# Fitting an antibody to a greasy patch on a polyketide cyclase

How do you cover an oily protein surface while satisfying the polar groups around its edge? That is the problem at this site on a polyketide cyclase from Micromonosporaceae. A loop bearing tryptophan and phenylalanine runs into a leucine-rich helix, while arginines and exposed backbone lie close by. Burying the hydrocarbon is attractive, but polar atoms stripped of water need new partners.

The binder is an antibody Fv. Every structure here is predicted, and every verdict on binding is computed from those models rather than measured.

Target sequence: MTTAFIPAFTTSAIVERPAPEVWARLTDWPAAPAWMPGVDSVRVEGERLTFRARGRERTGRVEVVEPGRTVVLHSAQGGVSAAYTYTCEPDGDRTRVALTADCRAGGVWRPFGGLLRAAIRRADGGQLAAFKQVVEAG

Starting antibody: VH: QVQLVQSGAEVKKPGASVKVSCKASGYTFTSYWMHWVRQAPGQRLEWMGDIDPNSGDTGYNQKFKGRVTITRDTSASTAYMELSSLRSEDTAVYYCARNDDGEIDSWGQGTLVTVSS VL: DIVMTQSPLSLPVTPGEPASISCRSRQSLEAIAGLTVLAWYLQKPGQSPQLLIYKVSDRASGVPDRFSGSGSGTDFTLKISRVEAEDVGVYYCFQVFEAPATFGGGTKLEIK

Numbering runs sequentially along each chain, not by an antibody scheme. Antibody residues are marked VH or VL, and unmarked residues belong to the target. Each variant is built on, and compared with, the best design so far: the incumbent.

## VL S28Q and VL V96M

What do longer side chains do in two light-chain loops? VL Ser28, in CDR-L1, only grazes Arg56, while VL Val96, in CDR-L3, nestles against Val108, Trp109 and Phe112.

The variant is a far poorer predicted binder. VL Gln28 stays peripheral, and VL Met96 keeps only Phe112. Elsewhere, VH Asn99 loses its hydrogen bond to the Pro111 backbone, and VL Ile32 leaves Ala76. Compact valine may fit this loop better than methionine, though the replacements are not tested separately.

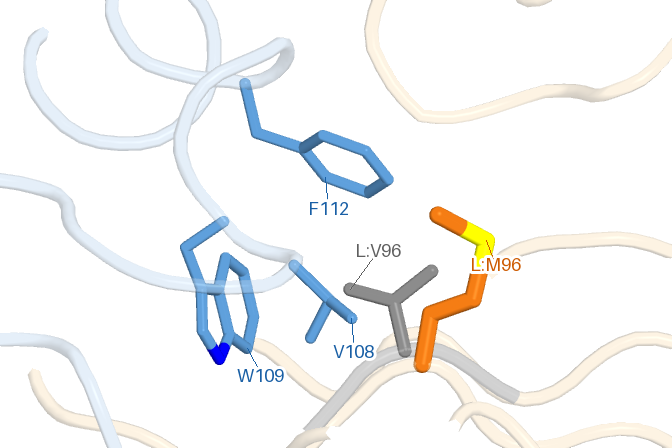
VL V96M beside Val108, Trp109 and Phe112, with the old side chain gray, the new one orange and target residues blue. These views use one predicted model apiece and draw its polar contacts as dashes; the discussion ignores those that don't recur across predictions.

## VH G102S

Does a small polar side chain matter in CDR-H3? VH Gly102 lightly brushes Pro111, Phe112 and Leu115.

Predicted binding is essentially unchanged, and the incumbent stays. Serine itself makes little contact. VH Asn99 and VH Glu103 settle against Phe112, while VH Asp101 gives up hydrogen bonds to the Gly114 and Leu115 backbone. The gains and losses may simply cancel.

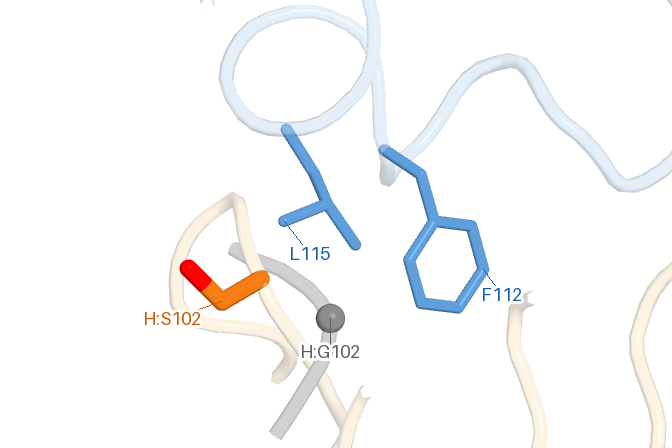
VH G102S near Phe112 and Leu115.

## VL G34D and VL K55Y

What happens when the light chain gains an acid and loses a base? VL Gly34 skims Arg54, and VL Lys55 rests on Leu115, close to the like charge of Arg122.

The pair is computed to be strongly unfavorable. Yet VL Asp34 forms salt bridges with Arg54 and Arg58, VL Glu30 gains one with Arg56, and VL Tyr55 retains Leu115. These contacts do not explain the result. One possibility is that CDR-L1 needs the backbone freedom of glycine.

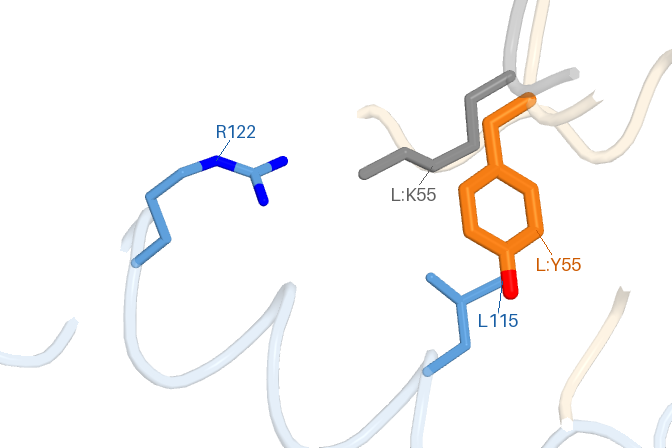
VL K55Y with Leu115 and Arg122.

## VL A99D

How does a carboxylate fare in CDR-L3? VL Ala99 makes only glancing contact with Val108.

This variant is a better predicted binder and becomes the incumbent. VL Asp99 lies against Gly107 and Val108 and hydrogen-bonds to the Val108 backbone. The likely benefit is a partner for exposed loop backbone, something alanine's methyl group cannot supply.

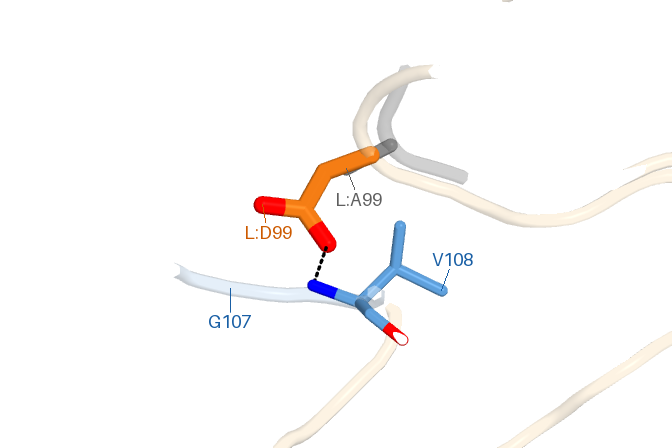
VL A99D beside Gly107 and Val108.

## VH G102A and VL L35Y

Is there room for an extra methyl group and an aromatic ring? VH Gly102 sits at the fringe of Phe112 and Leu115, while VL Leu35 lies among Trp109, Leu115, Leu116 and Ala119.

Together they are expected to hurt badly. Both positions keep their neighbors, and VH gains contacts with Arg110 and Phe112. However, VL Glu30 loses its backbone hydrogen bond to Gln77, and VL Ala33 leaves Ala119. Since serine is tolerated at VH position 102, suspicion falls on the tyrosine, whose bulk may displace CDR-L1.

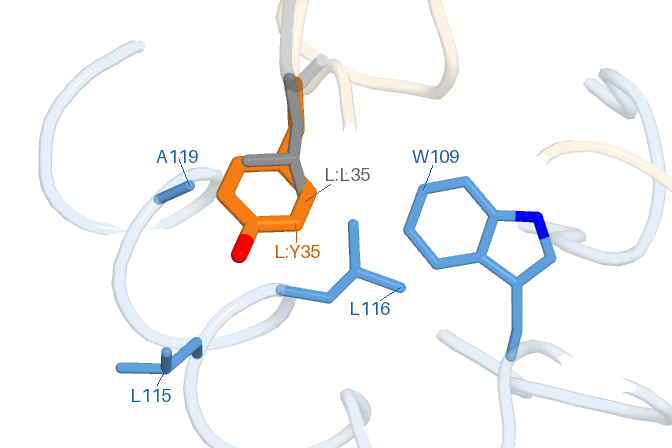
VL L35Y among Trp109, Leu115, Leu116 and Ala119.

## VH D50N and VL L35P

What follows from neutralizing an acid and stiffening a loop? VH Asp50 has only a faint contact with Pro111, while VL Leu35 bridges Trp109 and the target helix.

The result is a much poorer predicted binder, with no reliable docking arrangement from which to read contacts. Proline could distort CDR-L1 and shorten its hydrophobic reach, while asparagine removes a charge able to pair with Arg110. Either might contribute.

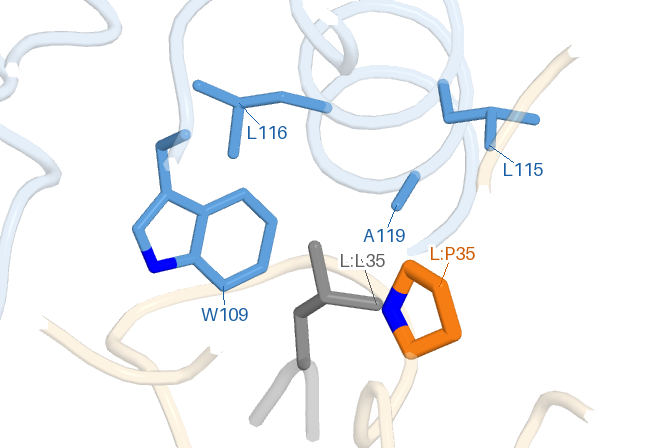
VL L35P with Trp109, Leu115, Leu116 and Ala119.

## VL E98F

Does an aromatic ring suit a position next to the target's hydrophobic loop? VL Glu98 just brushes Val108 and Trp109.

This lone replacement is computed to be highly unfavorable, and the model no longer places the antibody with confidence. The sparse original contacts offer no explanation. Glutamate may support the shape of CDR-L3, or the ring may not fit.

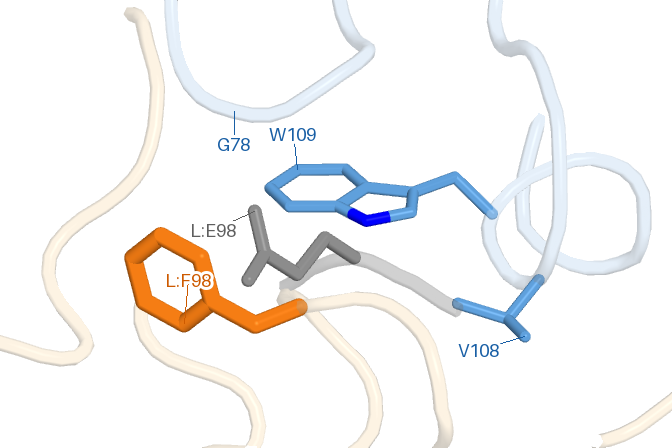
VL E98F near Gly78, Val108 and Trp109.

## VH G102Y and VL I32N

What if one loop gains a ring while another trades hydrocarbon for an amide? VH Gly102 is marginal to Phe112 and Leu115, whereas VL Ile32 touches Gln77, Val80, Ser81, Ala82 and Ile120.

The combination is expected to hurt. VH Tyr102 reaches Leu115, and VL Asn32 hydrogen-bonds to Ser75 and the Gln77 backbone, but retains only Val80 from isoleucine's packing. VL Glu30 also loses its bond to Gln77, and VL Asp99 its packing against Val108. The new polar contacts probably fail to repay the lost burial, although the tyrosine may share the blame.

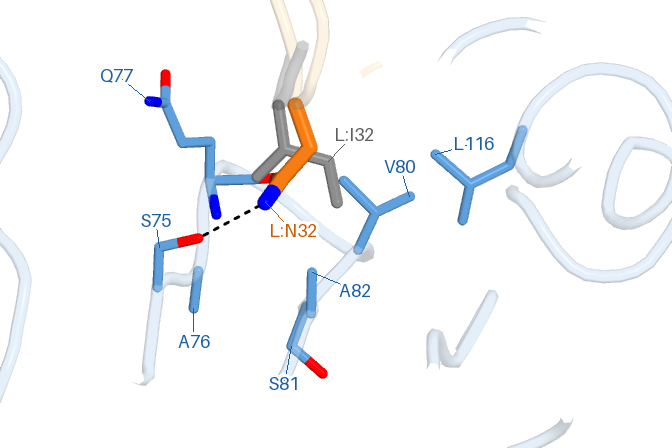
VL I32N with Ser75, Ala76, Gln77, Val80, Ser81, Ala82 and Leu116.

## VL G34K and VL L35M

How does CDR-L1 take to adjacent long, flexible side chains? VL Gly34 is at the edge of Arg54, and VL Leu35 contacts Trp109, Leu115, Leu116 and Ala119.

This variant is a poorer predicted binder. VL Lys34 lies against Arg54, bringing positive charges together. VL Met35 misses Leu116, and VL Ile32 shifts from Ile120 to Leu116. Repulsion and altered packing are both plausible costs. Variants with either charge at VL position 34 fare poorly, which hints that glycine itself matters, though each carries another replacement.

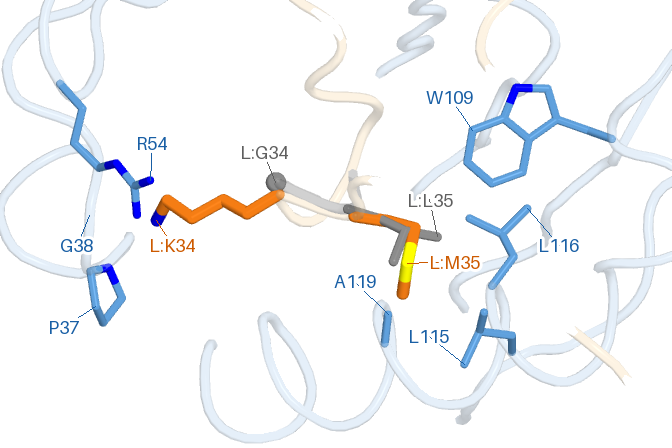
VL L35M and VL G34K with Pro37, Gly38, Arg54, Trp109, Leu115, Leu116 and Ala119.

## VH D57L and VL F97E

Can an acid leave one chain and appear on the other? In the incumbent, VH Asp57 forms a salt bridge with Arg110. VL Phe97 leans on Gly78 and hydrogen-bonds to Trp109 through its own backbone.

The exchange is computed to be severely unfavorable, and no trustworthy bound arrangement emerges. Leucine cannot pair with arginine, and glutamate puts a charge where a ring covered the target's glycine. Both are reasonable suspects.

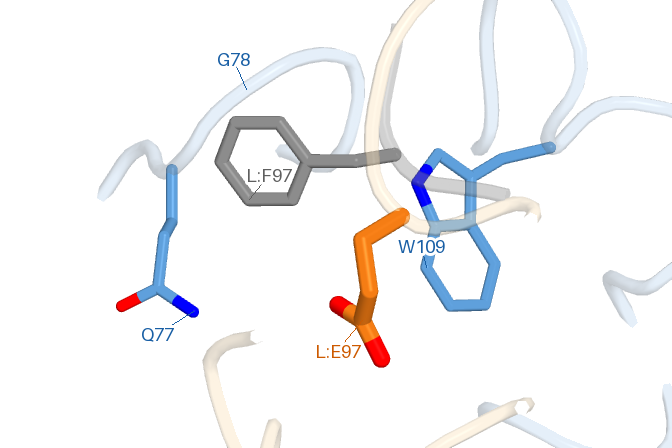
VL F97E with Gln77, Gly78 and Trp109.

## VH T58Q and VL V96L

What comes of lengthening two beta-branched residues? VH Thr58 hydrogen-bonds to Arg110 through its backbone, and VL Val96 touches Val108, Trp109 and Phe112.

These replacements are expected to hurt considerably. VH Gln58 preserves the backbone bond, and VH Asp50 gains a salt bridge to Arg110. VL Leu96 keeps Val108 and Phe112 but trades packing against Trp109 for a backbone hydrogen bond. Methionine here loses the same packing, suggesting that valine's shape matters, although neither replacement is tested alone.

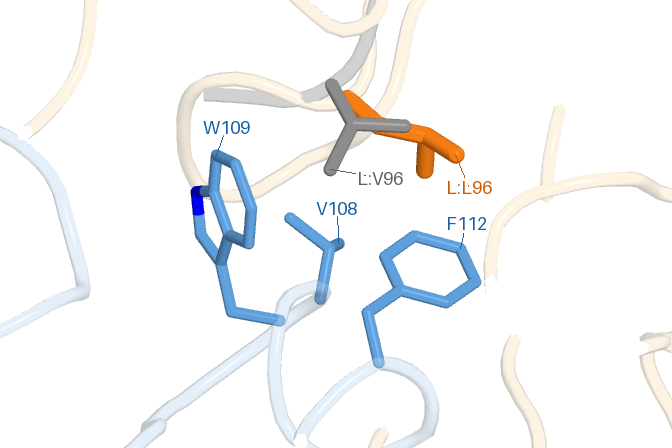
VL V96L beside Val108, Trp109 and Phe112.

## VH T58V

Does this threonine's hydroxyl matter? VH Thr58 meets Arg110 through its main chain, and valine has nearly the same shape.

The replacement is computed to be about neutral, so the incumbent remains. VH Val58 makes the same hydrogen bond, as one might expect for an interaction that does not use the side chain.

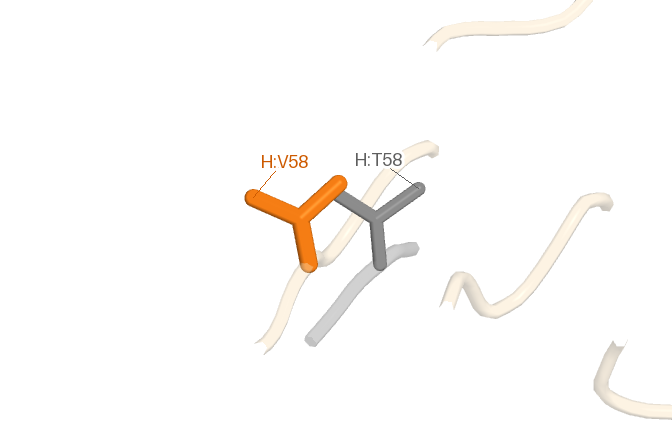
VH T58V, with no target residue near enough to be drawn.

## VL V37I and VL F97Y

What do an added carbon and an added hydroxyl bring? VL Val37 touches Trp109 and Phe112, while VL Phe97 covers Gly78 and makes a backbone hydrogen bond to Trp109.

The pair is computed to be favorable and enters the incumbent. VL Ile37 keeps both aromatic neighbors. VL Tyr97 retains the old contacts, adds packing against Gln77, hydrogen-bonds to the Gly78 backbone and forms a backbone-to-backbone bond with Gly79. VH Asn99 loses its bond to Pro111. Tyrosine seems well matched to this glycine-rich turn, but a snugger fit from isoleucine could also contribute.

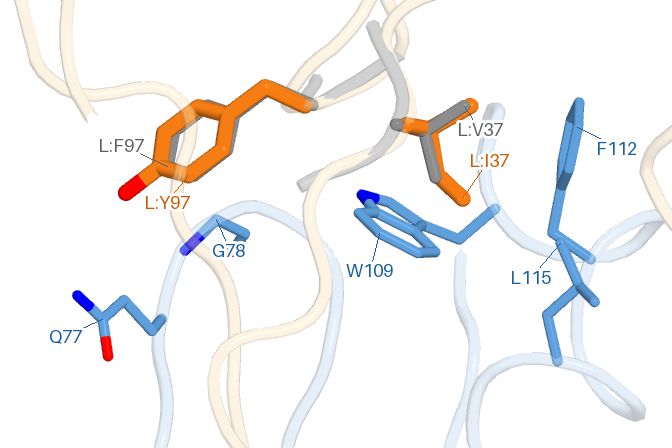
VL F97Y and VL V37I with Gln77, Gly78, Trp109, Phe112 and Leu115.

## VH W33F and VH G102N

How does the heavy chain respond to a smaller ring and a new amide? VH Trp33 lies against Arg110 and Pro111, and VH Gly102 skirts Pro111, Phe112 and Leu115.

The variant is a better predicted binder, and both replacements carry forward. VH Phe33 keeps the same partners, while VH Asn102 remains peripheral. VH Asp50 gains a salt bridge to Arg110 and VH Glu103 meets Phe112, as VH Thr58 loses its bond to Arg110. The heavy chain may be seated better, but those same gains also appear in poorer variants, so they are not a full explanation.

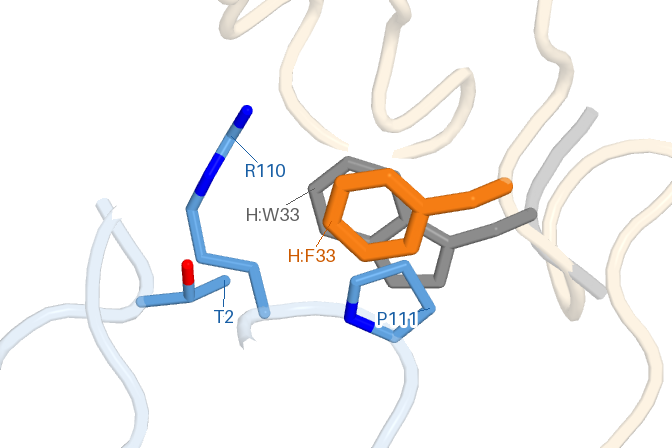
VH W33F with Thr2, Arg110 and Pro111.

## VH D100S and VH N102G

What happens when CDR-H3 sheds an acid and regains its glycine? VH Asp100 only grazes Pro111, as VH Asn102 does Phe112 and Leu115.

This is expected to hurt, and the incumbent stands. VH Ser100 has no consistent target contact, and VH Gly102 touches only lightly. VH Asn99 recovers its bond to Pro111, but VH Glu103 leaves Phe112. The replaced residues may help shape the loop, though their separate roles are unresolved.

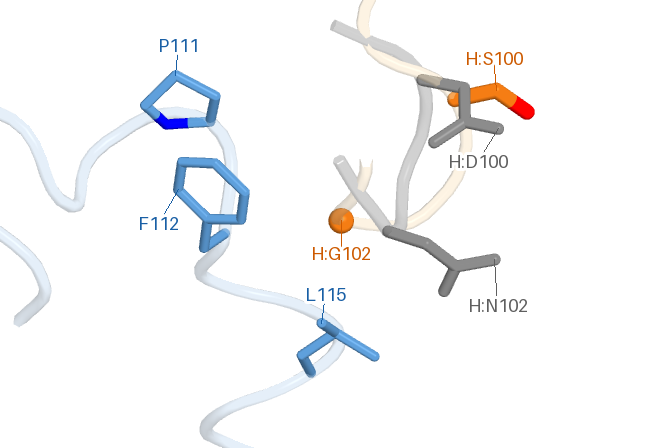
VH N102G and VH D100S near Pro111, Phe112 and Leu115.

## The resulting antibody

The best design combines VH W33F and G102N with VL V37I, F97Y and A99D. It is a far better predicted binder than the start, and its interface is modelled with confidence.

Final antibody: VH: QVQLVQSGAEVKKPGASVKVSCKASGYTFTSYFMHWVRQAPGQRLEWMGDIDPNSGDTGYNQKFKGRVTITRDTSASTAYMELSSLRSEDTAVYYCARNDDNEIDSWGQGTLVTVSS VL: DIVMTQSPLSLPVTPGEPASISCRSRQSLEAIAGLTILAWYLQKPGQSPQLLIYKVSDRASGVPDRFSGSGSGTDFTLKISRVEAEDVGVYYCFQVYEDPATFGGGTKLEIK

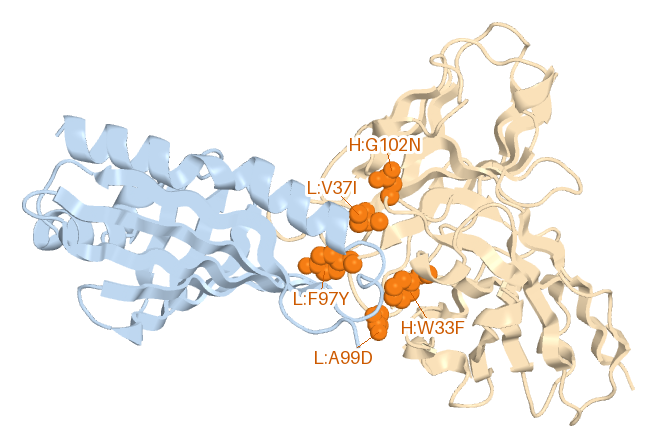
The whole final complex, with the target pale blue, the antibody pale orange and side chains that differ from the start as orange spheres.

## What this target wants

The predictions favor closely fitted aliphatic side chains at the center. VL Ile32 spans the strand residues and Ile120, VL Leu35 joins Trp109 to the helix, and VL Ile37 and VL Val96 meet Trp109 and Phe112.

Around that core, they favor partners for exposed backbone: VL Asp99 at Val108 and VL Tyr97 at Gly78 and Gly79. In the best model, Arg110 is met by the acids VH Asp50 and VH Asp57 and the ring of VH Phe33. VH position 58 accepts threonine or valine.

The predictions argue against phenylalanine in place of VL Glu98. More tentatively, because the evidence comes from paired replacements, they discourage lengthening VL Val96, replacing VL Leu35 or VL Gly34, making VL Ile32 polar, charging VL position 97, or removing the acids at VH positions 50, 57 and 100. Extra salt bridges alone do not ensure better predicted binding here. The models favor keeping the hydrophobic fit and adding hydrogen bonds at its edge.